Designing an antibody against DndE

A lysine sits beside a phenylalanine in a loop of the bacterial DNA sulfur modification protein DndE, placing a positive charge next to an aromatic ring. DndE is the target here, and the binder is an antibody Fv. Every structure and every effect on binding described below is predicted by computation, not measured.

The target sequence is: MIVKQIRLSQKAKERLSRLKSRTGINNWNVLCRWALCYSLKQGTIPANIEFGEESNLEMSWYTFTGENSEIYDSLMIAWCKKMGLETDSKTLAKYFRLNLERGISYLAGTKFITNIDDLLQLVMEG

The starting antibody is: VH: QVELVQSGAEVKKPGESLKISCKGSGYSFTSYQIGWVRQAPGKGLEWMGIINPALSTTRYSPSFQGQVTISADKSISTAYLQWSSLKASDTAMYYCATKENKPGPLQYWGQGTLVTVSS VL: DIALTQPASVSGSPGQSITISCTGTSSDTGVKFVISWYQQHPGKAPKLMIYDDDERPSGVSNRFSGSKSGNTASLTISGLQAEDEADYYCSSYVLRRKIVVFGGGTKLTVL

Antibody residues are marked HC for the heavy chain or LC for the light chain, and are numbered sequentially along each. Every candidate is compared with the parent sequence, the best design so far.

The first candidate carries LC D54→Y in CDR-L2. The starting antibody cannot be placed reliably on the target, so the aspartate's contacts are unknown. What the mutation does, in the prediction, is reduce binding. It trades a negative charge for a ring, but the placement remains too uncertain to explain the result.

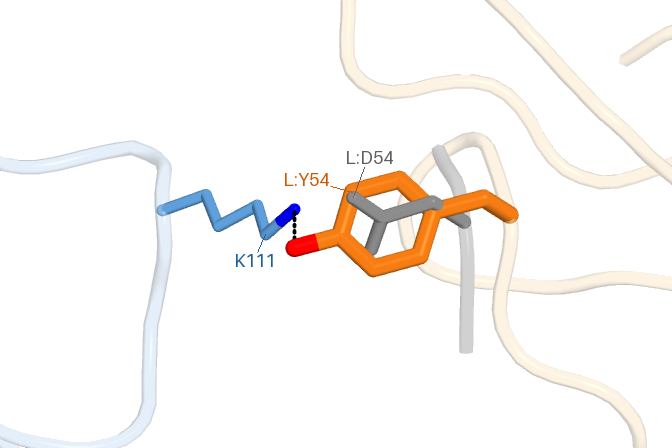
LC D54→Y is shown with target K111, with the old side chain gray, the new one orange and the target blue. Here and below, any dashes link polar atoms that lie close in one sampled model; a bond that most other predictions lack is treated as absent in the text.

LC Y93→R replaces a CDR-L3 tyrosine whose partners are likewise unknown. The predicted effect on affinity is detrimental. Again there is no dependable structure to interpret, and the starting sequence remains the parent.

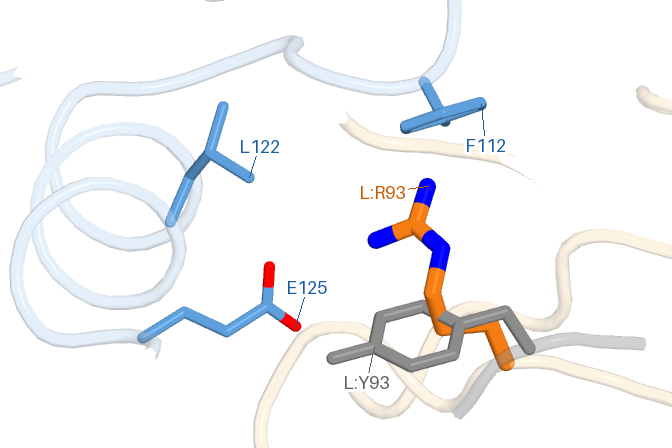
LC Y93→R is shown with target F112, L122 and E125.

LC D53→E lengthens a CDR-L2 aspartate, also without assignable contacts, by one methylene group. When it is introduced into the parent sequence, modelled binding improves. The glutamate only grazes target K111, though its longer reach may bring the opposite charges closer. The mutation is kept.

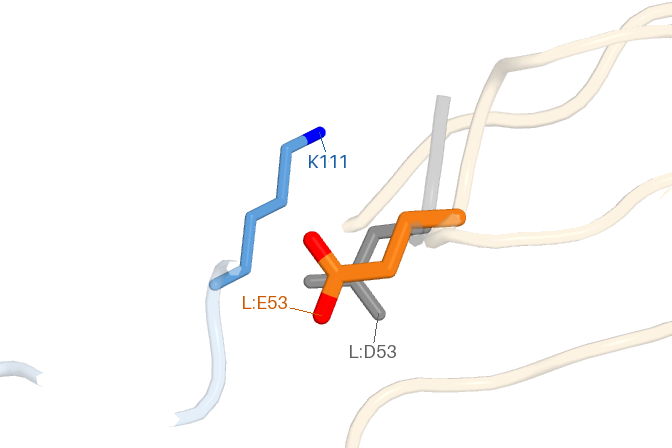
LC D53→E is shown with target K111.

HC N101→H changes a CDR-H3 asparagine that lightly brushes target Y38, Q42 and T44. If this mutation is made, the antibody is expected to bind far better. The histidine hydrogen-bonds to target Y38 and rests against Y38, Q42 and Y106, plausibly because a polar ring suits neighbours that are themselves aromatic or polar.

The antibody also shifts. HC T30 gains a backbone-to-backbone hydrogen bond with target I45, and HC S31 bonds to the backbone of target I45 and A47. Packing is lost between HC K102 and target Y106, LC K32 and target T114, and LC L95 and target D118. Some of the benefit may therefore come from the new fit as a whole. This candidate becomes the parent sequence.

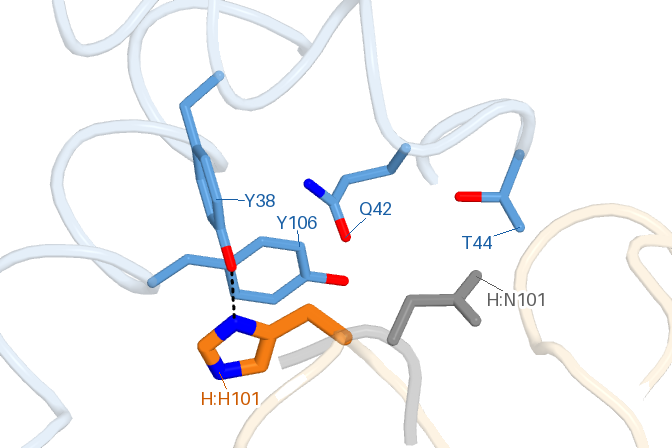
HC N101→H is shown with target Y38, Q42, T44 and Y106.

LC K32→V replaces a CDR-L1 lysine that lies against target F112, hydrogen-bonds to its backbone and to T114, and forms a salt bridge with D118. In essence, the mutation reduces predicted binding. Valine retains only the packing on F112, which suggests that the lysine's charged tip matters. Elsewhere, the HC K102 backbone gains a hydrogen bond to target Q42, but HC N52 loses contacts with target Q42 and G43, and LC D52 loses its salt bridge to target K111. The lysine stays.

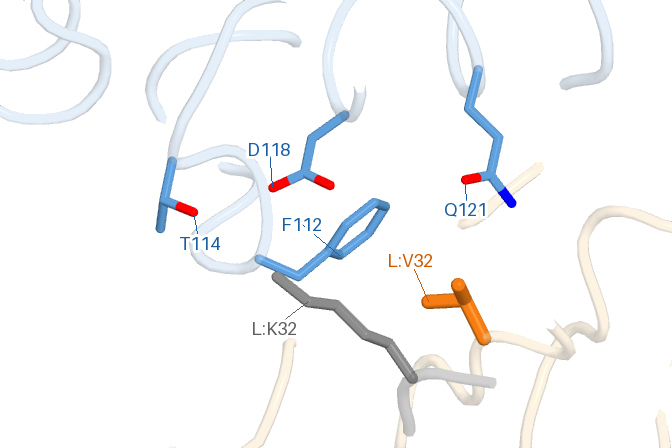
LC K32→V is shown with target F112, T114, D118 and Q121.

LC E53→Y revisits the CDR-L2 glutamate, which now rests against target K111. The computed effect on affinity is strongly detrimental. Tyrosine scarcely meets the lysine, and the neighbouring salt bridge from LC D52 disappears. Glutamate is retained, and its advantage over both aspartate and tyrosine suggests that reach and negative charge both count.

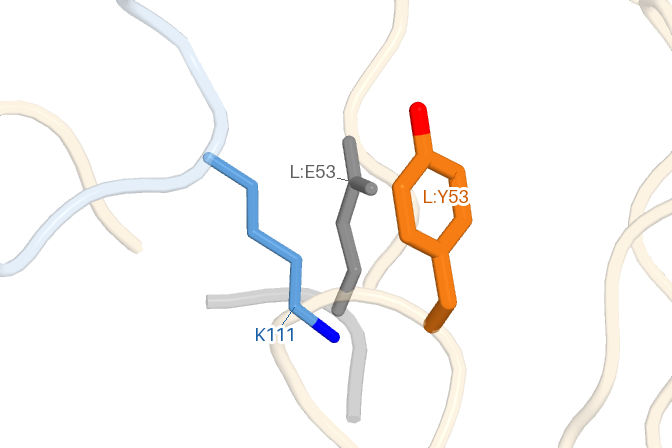
LC E53→Y is shown with target K111.

LC D52→L alters the adjacent aspartate, which sits against target T110 and K111 and holds the latter through hydrogen bonds and a salt bridge. When leucine enters the parent sequence, predicted binding declines. It contacts target G109 instead, while LC K32 loses its bond to the target F112 backbone and HC N52 loses contacts with target Q42 and G43. Nonpolar packing probably cannot replace the charge pairing, and the aspartate remains.

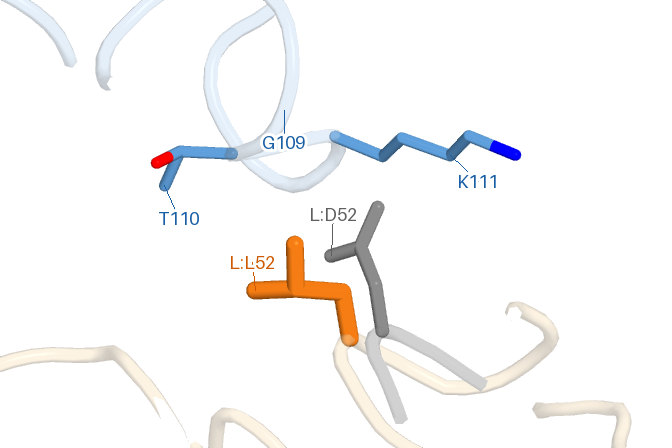
LC D52→L is shown with target G109, T110 and K111.

HC E100→P changes a CDR-H3 glutamate that leans on target Y106. If it is made, the antibody is expected to bind far worse. Proline makes no lasting target contact, and HC S31 loses its bonds to the backbone of target I45 and A47. Because proline restricts the backbone, it may distort the loop and unsettle the heavy chain. The mutation is discarded.

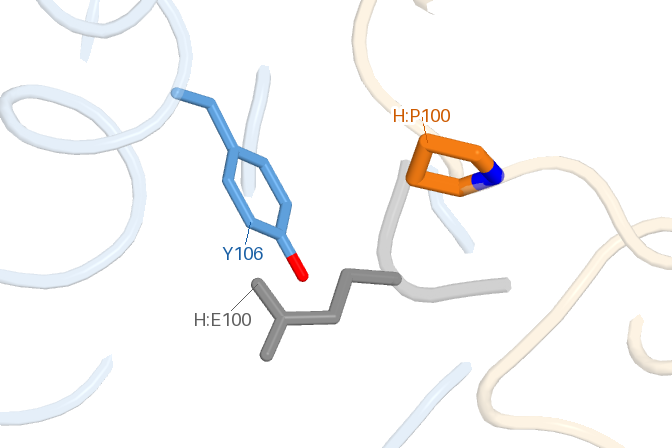
HC E100→P is shown with target Y106.

LC Y93→L returns to the CDR-L3 tyrosine, now seen against target F112. What this mutation does is leave predicted binding about where it was. Leucine has no consistent target contact, so the ring's packing appears dispensable, and the earlier arginine may have fared worse for another reason, such as its charge. The parent sequence keeps tyrosine.

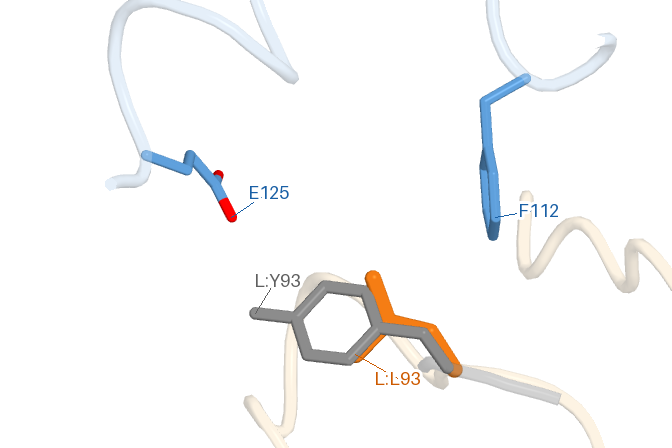
LC Y93→L is shown with target F112 and E125.

HC Q33→F replaces a CDR-H1 glutamine in faint contact with target Q42 and T44. The predicted effect on affinity is beneficial. Phenylalanine settles against T44, probably offering the threonine a broader nonpolar surface. The HC E100 backbone also gains a hydrogen bond to target Y106, although HC N52 gives up its bond to the target Q42 backbone and its packing against G43. The mutation is carried forward.

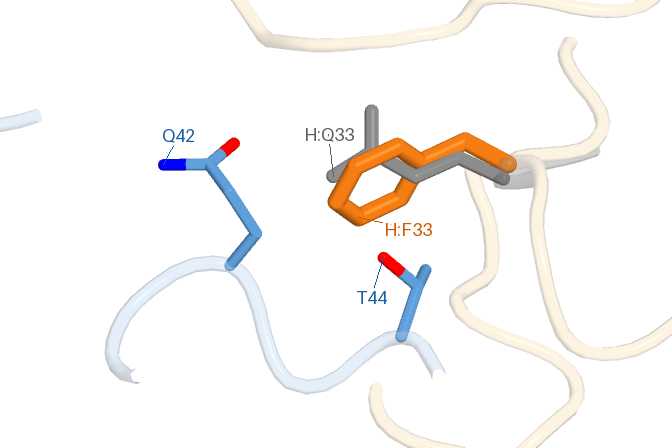
HC Q33→F is shown with target Q42 and T44.

HC F33→I exchanges that ring on target T44 for a branched side chain. When it is introduced, modelled binding declines. Isoleucine hardly reaches T44, and HC A54 loses its packing against target I45. Hydrophobicity alone seems insufficient without the ring's size and shape, so phenylalanine stays.

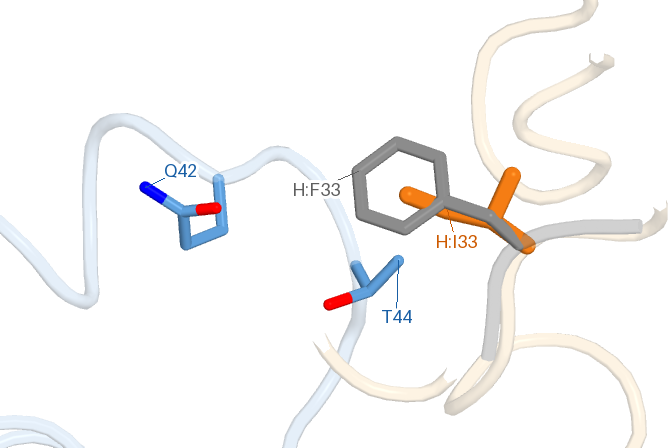
HC F33→I is shown with target Q42 and T44.

HC K102→I changes a CDR-H3 lysine that just skims target Q42 and G126. If it is made, the antibody is expected to bind about equally well. Isoleucine still brushes Q42, while HC H101 loses its packing on that residue. The position appears peripheral, and the parent sequence is unchanged.

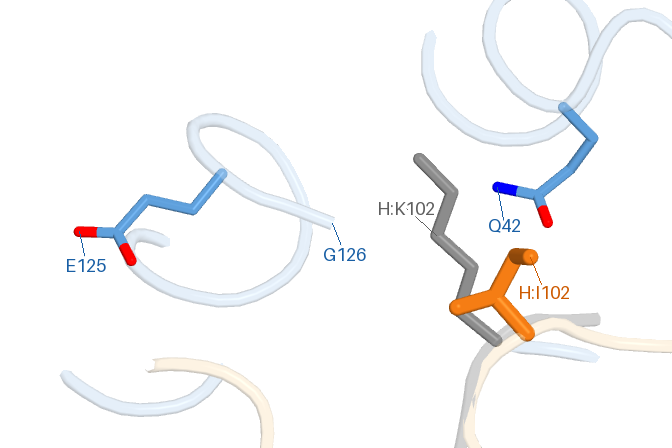
HC K102→I is shown with target Q42, E125 and G126.

LC L95→K replaces a CDR-L3 leucine nestled against Q121, L122 and E125 on a target helix. What the mutation does is sharply reduce predicted binding. Lysine keeps the packing on Q121 and L122 and bonds to the Q121 backbone, but no longer lies against E125. LC K32 also gains a bond to the target K111 backbone. The cost of placing a charge on a partly nonpolar surface likely outweighs these new bonds, and leucine is retained.

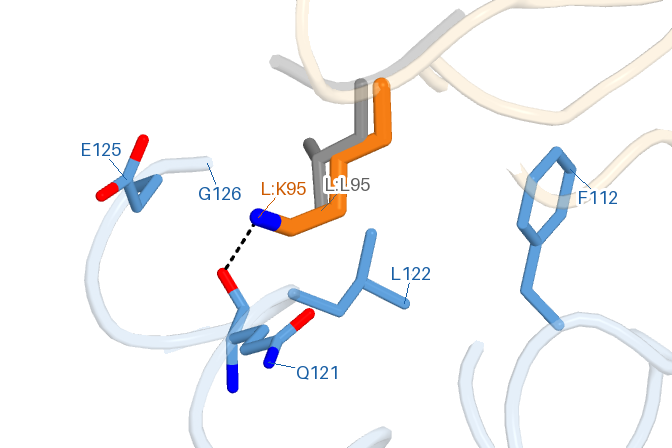
LC L95→K is shown with target F112, Q121, L122, E125 and G126.

HC Y32→R alters a CDR-H1 tyrosine in marginal contact with target T44. No appreciable effect on affinity is expected. Arginine is equally marginal. HC S31 trades its two hydrogen bonds for packing against target A47, and HC F33 gains packing against target Q42, so gains may offset losses. The mutation is not adopted.

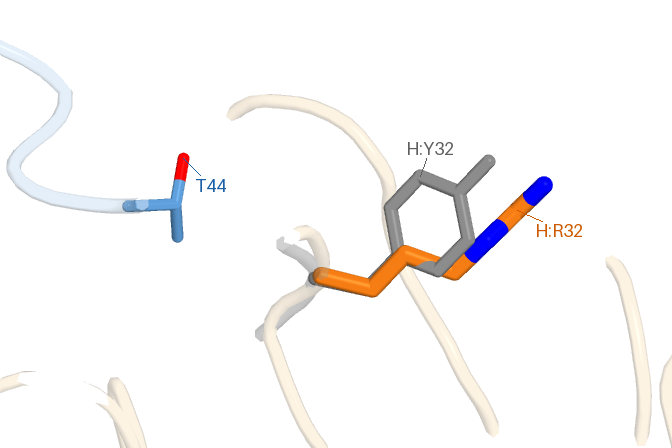
HC Y32→R is shown with target T44.

LC V100→I enlarges a CDR-L3 valine that has no persistent target contact. When it is introduced into the parent sequence, predicted binding holds steady. Isoleucine does not engage the target either, which probably explains the result, and valine stays.

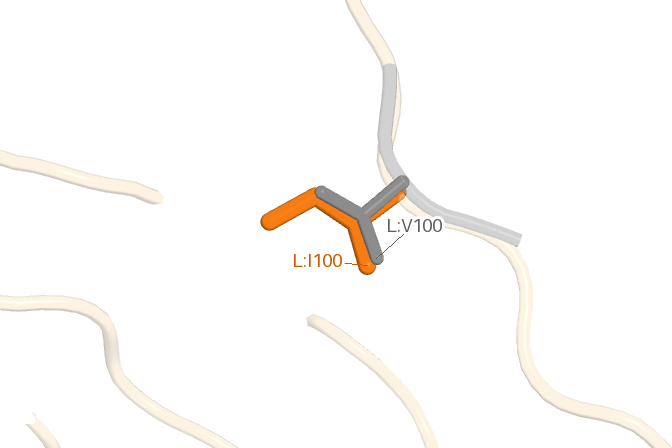
LC V100→I is shown with no target residue near enough to draw.

The best design overall is HC Q33→F/HC N101→H/LC D53→E. It has a confidently modelled interface and is predicted to bind far better than the starting antibody.

Its sequence is: VH: QVELVQSGAEVKKPGESLKISCKGSGYSFTSYFIGWVRQAPGKGLEWMGIINPALSTTRYSPSFQGQVTISADKSISTAYLQWSSLKASDTAMYYCATKEHKPGPLQYWGQGTLVTVSS VL: DIALTQPASVSGSPGQSITISCTGTSSDTGVKFVISWYQQHPGKAPKLMIYDEDERPSGVSNRFSGSKSGNTASLTISGLQAEDEADYYCSSYVLRRKIVVFGGGTKLTVL

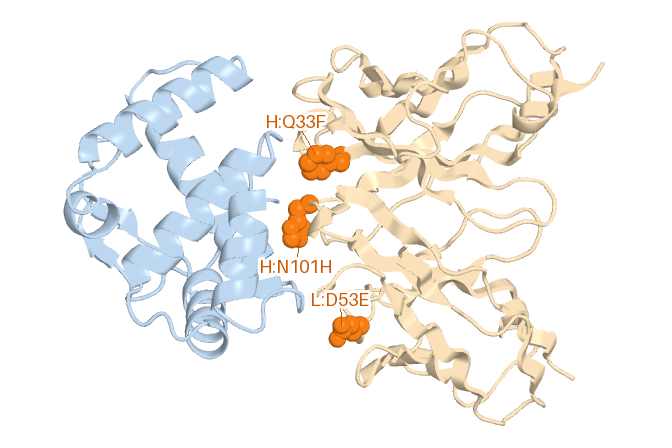
The final complex is shown with the target pale blue, the antibody pale orange and the side chains that differ from the start as orange spheres.

On the heavy chain, the predictions favor a hydrogen-bonding ring at HC 101, among target Y38, Q42 and Y106, and an aromatic ring at HC 33, against target T44. In the model these are supported by HC E100 on target Y106, HC L55 on target G43, K82 and M83, and hydrogen bonds from HC T30 and HC S31 to the target backbone.

On the light chain, they favor acidic side chains around target K111, especially aspartate at LC 52 and glutamate at LC 53, with LC D54 and LC E55 adding salt bridges. They also favor lysine at LC 32, facing target D118, and a nonpolar leucine at LC 95, against target L122. The changes to avoid are nonpolar or aromatic replacements at the charged positions LC 32 and LC 52 to 54, a positive charge at LC 95 or, with less structural support, LC 93, isoleucine in place of the ring at HC 33, and proline at HC 100.